User: How does a nanobody grip a site where greasy helix side chains lie beside a strand whose backbone needs hydrogen-bond partners? The target is a DUF559 domain-containing protein from Gammaproteobacteria.

Target: MSKLEATLELHIRCMKLPKPETEYKFHPSRCWRFDFAWPDRKLAVEVDGGGWSNGRHTRGAGFAEDMRKYNAALIMGWRVYRCDAKLIKSGQAVDEVGELLRD

Starting nanobody: EVQLLESGGGLVQPGGSLRLSCAASGFTFDDNVMSWVRQAPGKGPEWVSGINRSGGIAYYADSVKGRFTISRDNSKNTLYLQMNSLRAEDTAVYYCAKAQILIGGSNSRKYRGQGTLVTVSS

This is the structural model for those sequences.
């Protein structure tokens, strides 16, 4: 778990939101995981702070694989919320996640 | 701008059937995963079904499996929901939705139409 993920998890607990699953495997045959998930709510959170510079979000194979991951998640009914370091550190990410959990 | 217009709702008896349609415009329909979401009176939204870009892969909520069939016609920019063996608990407003990744800090969170009312009653 990255420092950003640990920060968001702390915010979730402090705001008394339901506890998420971490590193949640959502696909039966692929090694795709969400950073955070509430499976009973079909809500997932993906933290992008480390992923943008990782090569998986550049054009080519990494970018195409991420598109396939998110398309599969969407077909399976998941709401996938993406956020970066700025949104997490400002508290905006936990506020928006809280809104999505109340939906 | 994204526009989705649902139709085909109405009053039907339990055990009956309805076919919902959703006309899409303002985006490249065949590049997008599409879904049906419903909202019963006094309840939150419930995802019903989703379908991939080509229409070849579909998933269903457990509550509707075996009774509902999602489909799409990309040549007509239209999404469909065939609803069979309808039950009183299927009573809801049904929304066509463009599935999306939710970007934090964005105002663009909902891409769905105005909905079509389905009432299942004796």
């Amino acid at each position: 778990m990255s420092k950003l993920e640990a920060t968001l998890e702390l915010h979730i607990r402090c705001m008394k939101l339901p506890k998420p699953e971490t590193e949640y495997k959502f696909h039966p045959s692929r090694c795709w995981r969400f950073d955070f998930a509430w499976p009973d709510r079909k809500l997932a959170v993906e933290v992008d702070g480390g992923g943008w510079s990782n090569g998986r979000h550049t054009r080519g194979a990494g970018f195409a694989e991420d598109m396939r991951k998110y398309n599969a998640a969407l077909i399976m009914g998941w709401r996938v919320y993406r956020c970066d370091a700025k949104l997490i550190k400002s508290g905006q990410a936990v506020d928006e996640v809280g809104e999505l959990l109340r939906d | 701008e994204v526009q989705l217009l649902e139709s085909g709702g109405g009053l039907v008896q339990p055990g009956g059937s309805l076919r919902l349609s959703c006309a899409a415009s303002g985006f490249t329909f065949d590049d997008n995963v599409m879904s049906w979401v419903r909202q019963a009176p006094g309840k939150g939204p419930e995802w019903v079904s989703g379908i991939n870009r080509s229409g070849g892969i579909a998933y269903y909520a457990d509550s509707v499996k075996g009774r509902f069939t999602i489909s799409r016609d990309n040549s007509k920019n239209t999404l469909y929901l065939q609803m069979n063996s309808l039950r009183a608990e299927d009573t809801a407003v049904y929304y066509c939705a463009k599935a999306q990744i939710l970007i934090g800090g964005s105002n663009s969170r909902k891409y769905r139409g105005q909905g079509t009312l389905v009432t299942v009653s004796s």

Model: It has to cover the nonpolar surface while satisfying the polar groups it buries. All structures and binding outcomes here are computed predictions, not laboratory measurements. Numbering runs sequentially along each chain, without an antibody scheme.

User: The first round is L102I, in the binder's CDR3. L102 lies against target V80, Y81 and L100, and forms backbone hydrogen bonds with V80 and R82. What happens?

Model: The modelled interaction gets much stronger, and this variant becomes the baseline. I102 keeps those bonds and the packing against Y81 and L100, though not V80. Isoleucine branches at its beta carbon and favors extended backbones, which may steady the pairing with the target strand.

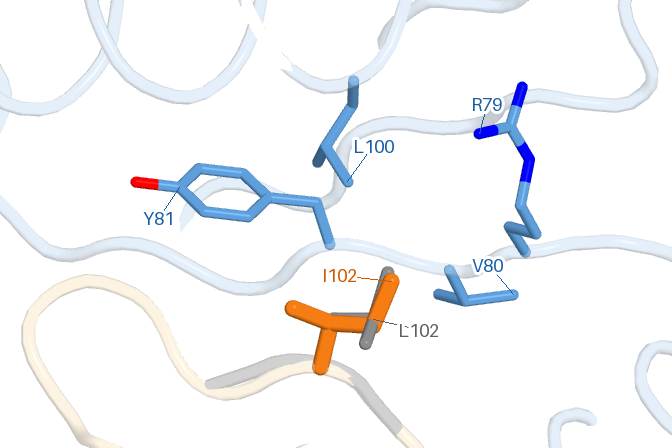
L102I, with the old side chain gray, the new one orange, and target R79, V80, Y81 and L100 blue. Dashes in these pictures mark polar contacts in a single prediction; some don't hold up in repeat predictions, and the text doesn't count them.

User: What about V33Y in CDR1? The valine touches target N71, L74 and I75.

Model: It is expected to hurt badly. No reliable binding arrangement emerges, perhaps because a tyrosine ring cannot fit so close to the helix.

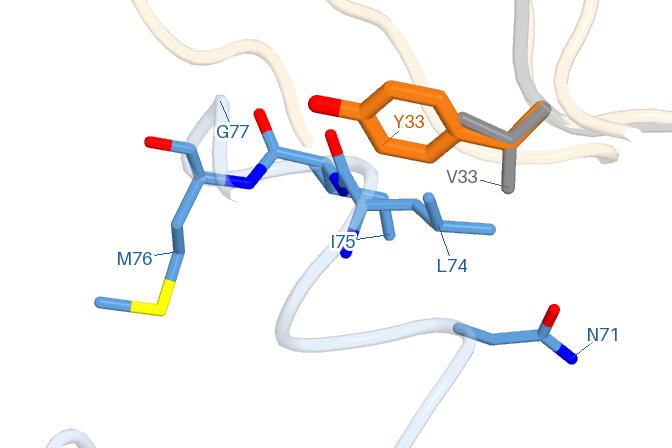
V33Y overlaid on the earlier pose, near target N71, L74 and I75.

User: And Q100N in CDR3, where glutamine only grazes target L74?

Model: The modelled interaction gets much weaker. Asparagine grazes L74 too, so the contacts don't explain the loss.

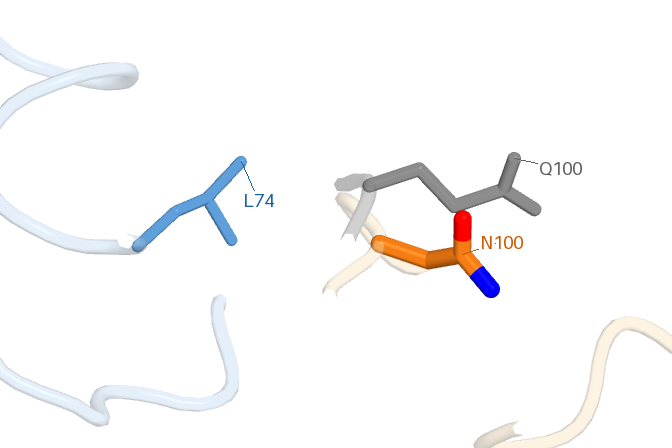
Q100N beside target L74.

User: G105 in CDR3 hydrogen-bonds through its backbone to target E96. What does G105M do?

Model: This edit is expected to hurt greatly, and the binder's placement becomes uncertain. The loop may need a backbone shape that glycine adopts most easily.

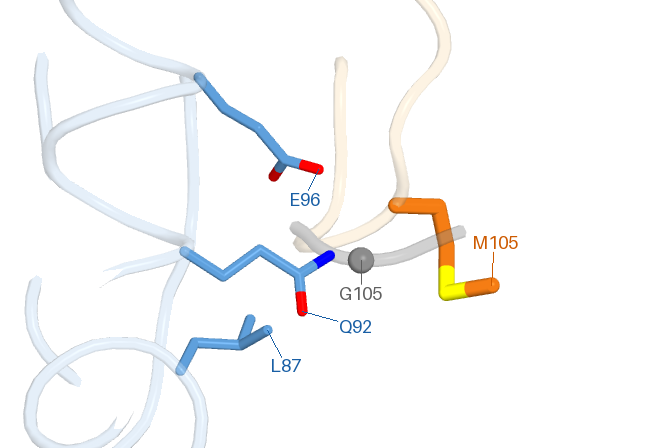
G105M with target L87, Q92 and E96.

User: Y59 in CDR2 rests on target I75 and M76. How does Y59R fare?

Model: It leaves the modelled interaction far weaker, with no dependable pose. Charged arginine is probably a poor substitute for a ring covering nonpolar side chains.

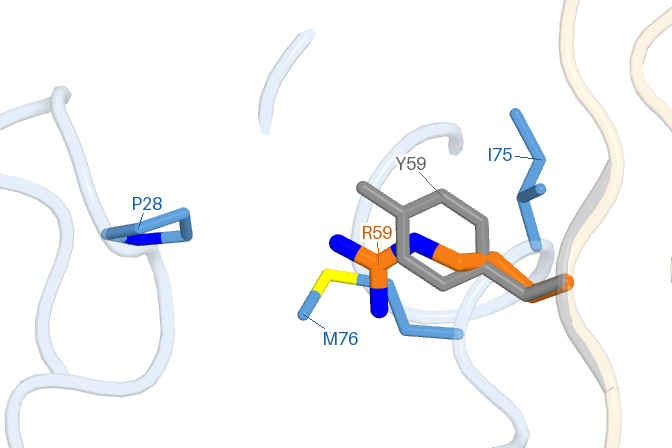
Y59R overlaid on the earlier pose, near target P28, I75 and M76.

User: What if Y59I replaces that same ring over target I75 and M76?

Model: That is also expected to hurt severely. The pose is again unresolved, suggesting that hydrophobicity alone cannot replace tyrosine's reach and flat face.

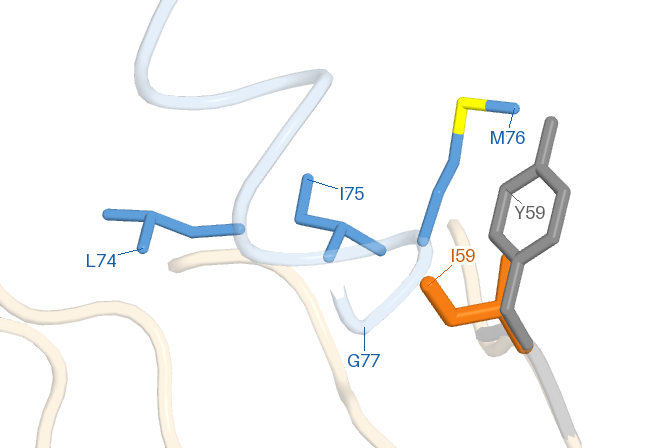
Y59I overlaid on the earlier pose, near target I75 and M76.

User: Binder I102 pairs with the target strand and contacts Y81 and L100. What comes of I102F?

Model: The modelled interaction weakens sharply. F102 keeps those contacts and adds target R79. Elsewhere, binder W47 gains target K42, while binder I103 loses target R82. Like leucine, phenylalanine lacks beta branching, which may matter more than extra contact.

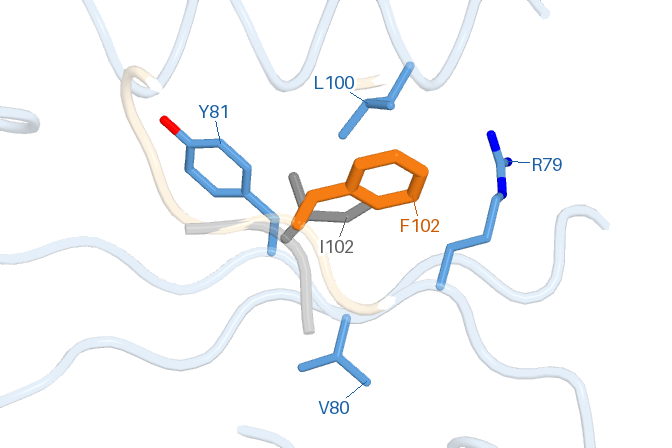
I102F among target R79, V80, Y81 and L100.

User: How about I57L in CDR2? The isoleucine just brushes target I75.

Model: Predicted binding is essentially unchanged, so the baseline keeps I57. Leucine brushes I75 just as lightly, as might be expected at the rim of an interface.

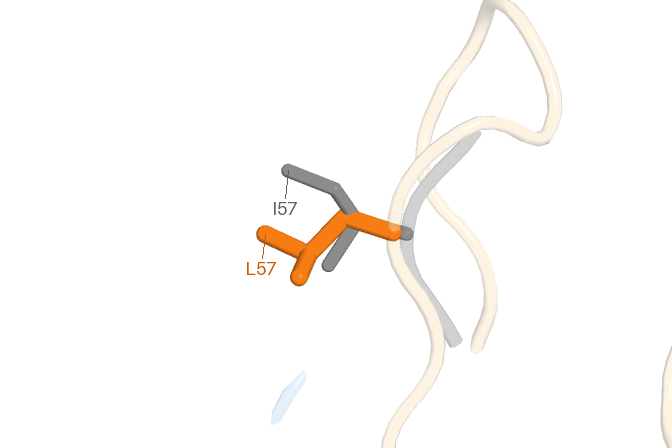
I57L, with no target residue close enough to draw.

User: Q100G removes the side chain at the position skimming target L74. What follows?

Model: It is expected to hurt considerably, and no trustworthy pose appears. Since asparagine also fares poorly, glutamine may support the shape of CDR3 itself.

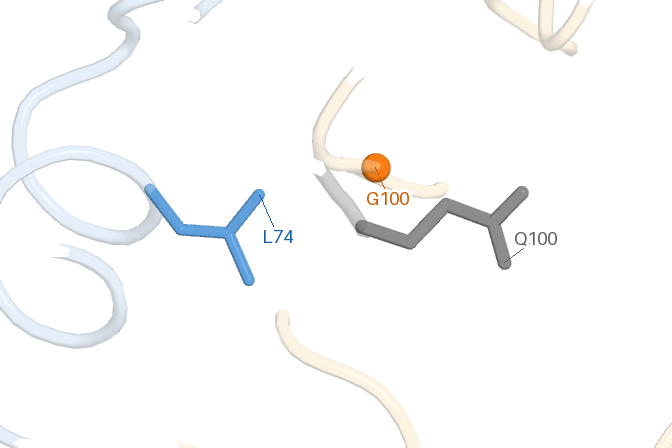
Q100G beside target L74.

User: G50 in CDR2 has only marginal contact with target I75. What does G50L give?

Model: A much weaker modelled interaction, without a clear docking position. Glycine may leave room that the target helix or neighboring binder side chains need.

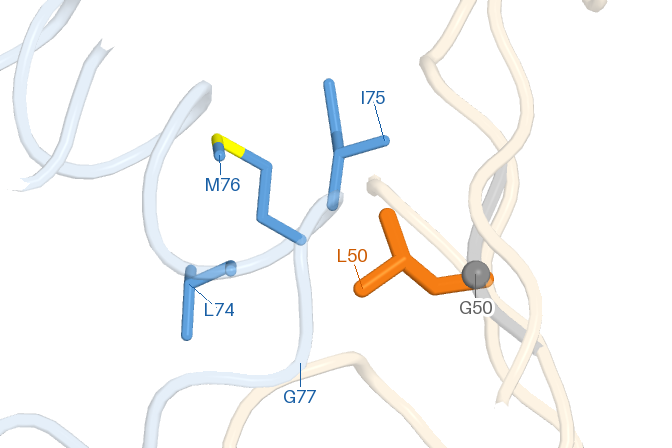
G50L overlaid on the earlier pose, near target L74, I75 and M76.

User: V33T changes the valine against target N71, L74 and I75 while roughly keeping its size. What is the effect?

Model: The edit is expected to hurt substantially. The binder shifts, and T33 retains only I75. Swapping a methyl for a hydroxyl probably puts a polar group where the helix favors carbon. Together with V33Y, this suggests that both size and polarity matter.

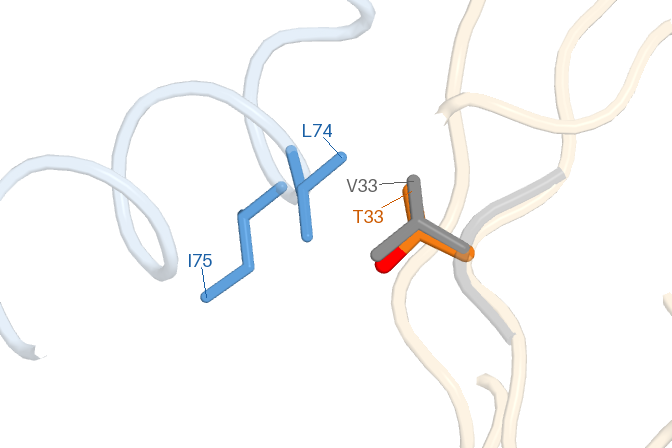
V33T near target L74 and I75, with the old binder overlaid on the new pose.

User: And G50Q, at the glycine that scarcely meets target I75?

Model: The modelled interaction gets far weaker, with no convincing pose. Polar and nonpolar replacements fare alike, which points to crowding.

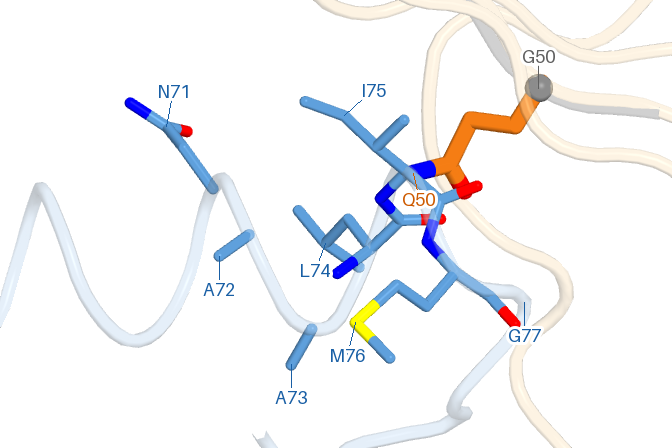
G50Q overlaid on the earlier pose, beside target N71 through G77.

User: N52 in CDR2 sits against target I75. How does N52S compare?

Model: It is expected to help, and it joins L102I in the baseline. Serine still touches I75, so the contacts offer no clear cause, though a smaller polar side chain may fit more comfortably.

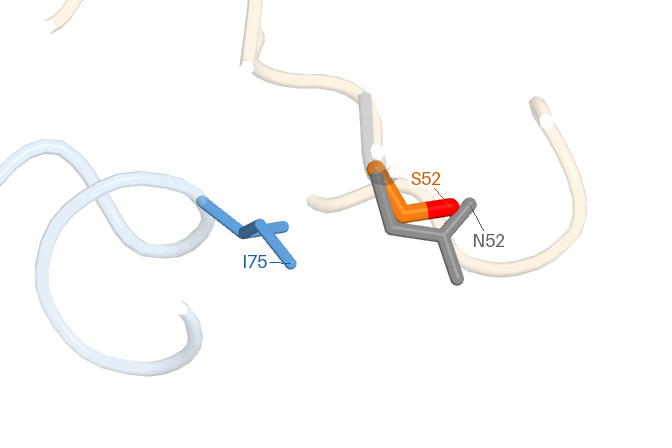
N52S beside target I75.

User: What about G105L, at the glycine whose backbone bonds to target E96?

Model: This round makes the modelled interaction much weaker. L105 hardly reaches E96, and binder I101 loses target Y70, V80 and R82. Binder W47 and I102 gain packing against target K42 and R79 respectively, and binder Y59 hydrogen-bonds to target H27, but these apparently cannot compensate. As with methionine, a side chain here probably distorts the loop.

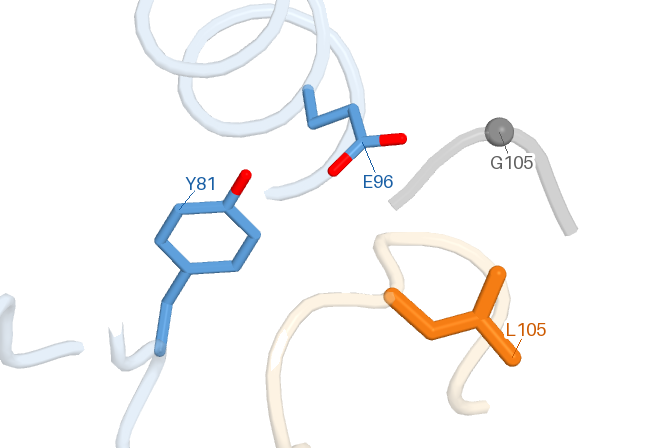
G105L near target Y81 and E96, with the old binder overlaid on the new pose.

User: K110 in CDR3 makes glancing contact with target D103. What does K110R change?

Model: The modelled interaction holds about level, and the baseline keeps lysine. Arginine forms a salt bridge with D103 but approaches the positive target R79, so attraction and repulsion may cancel.

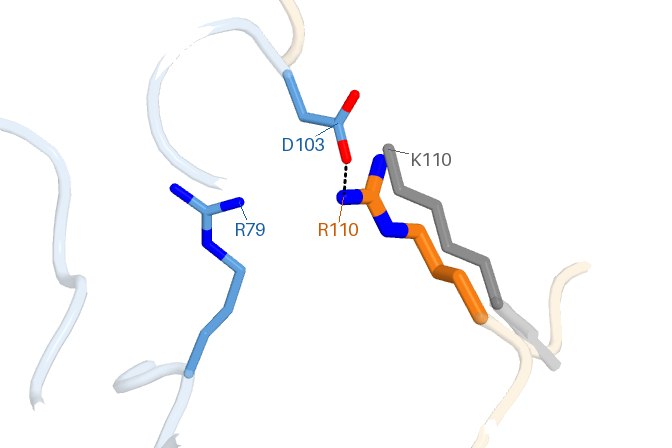
K110R with target R79 and D103.

User: A99 in CDR3 nestles against target L74. How does A99F do?

Model: It is expected to hurt a great deal. F99 has only faint contact with L74, although binder Y59 gains a hydrogen bond to target H27. The ring is probably too large for alanine's niche.

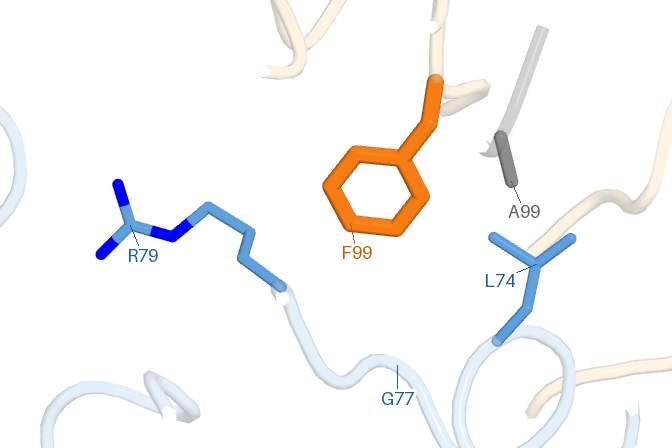
A99F with target L74, G77 and R79.

User: Which design ranks highest overall?

Model: L102I+N52S, with predicted binding far stronger than that of the start.

Its sequence: EVQLLESGGGLVQPGGSLRLSCAASGFTFDDNVMSWVRQAPGKGPEWVSGISRSGGIAYYADSVKGRFTISRDNSKNTLYLQMNSLRAEDTAVYYCAKAQIIIGGSNSRKYRGQGTLVTVSS

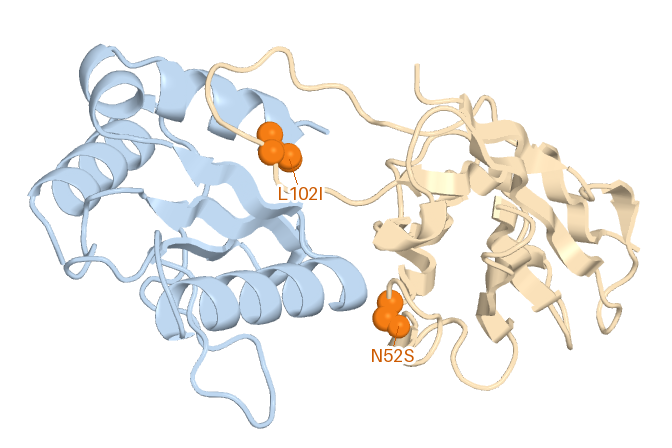
The whole complex, with the target pale blue, the binder pale orange and the L102I+N52S side chains as orange spheres.

User: What does this target want from a binder?

Model: Along the target strand, the predictions favor backbone pairing from CDR3: binder I102 bonds to target V80 and R82, and binder G104 to R82. Isoleucine is preferred over leucine or phenylalanine at 102. Binder I101 and I103 add packing, though no edit tests them, and G105 lends its backbone to target E96.

Around target L74, I75 and M76, they favor a close, largely nonpolar fit: small binder side chains at V33 and A99, tyrosine at 59, and serine over asparagine at 52, with the untested framework W47 alongside.

They also favor keeping binder Q100 despite its slight contact, and avoiding bulk at binder positions 33, 50, 99 and 105, polarity at 33, and loss of the ring at 59. Added contacts or a new salt bridge do not by themselves mean stronger predicted binding.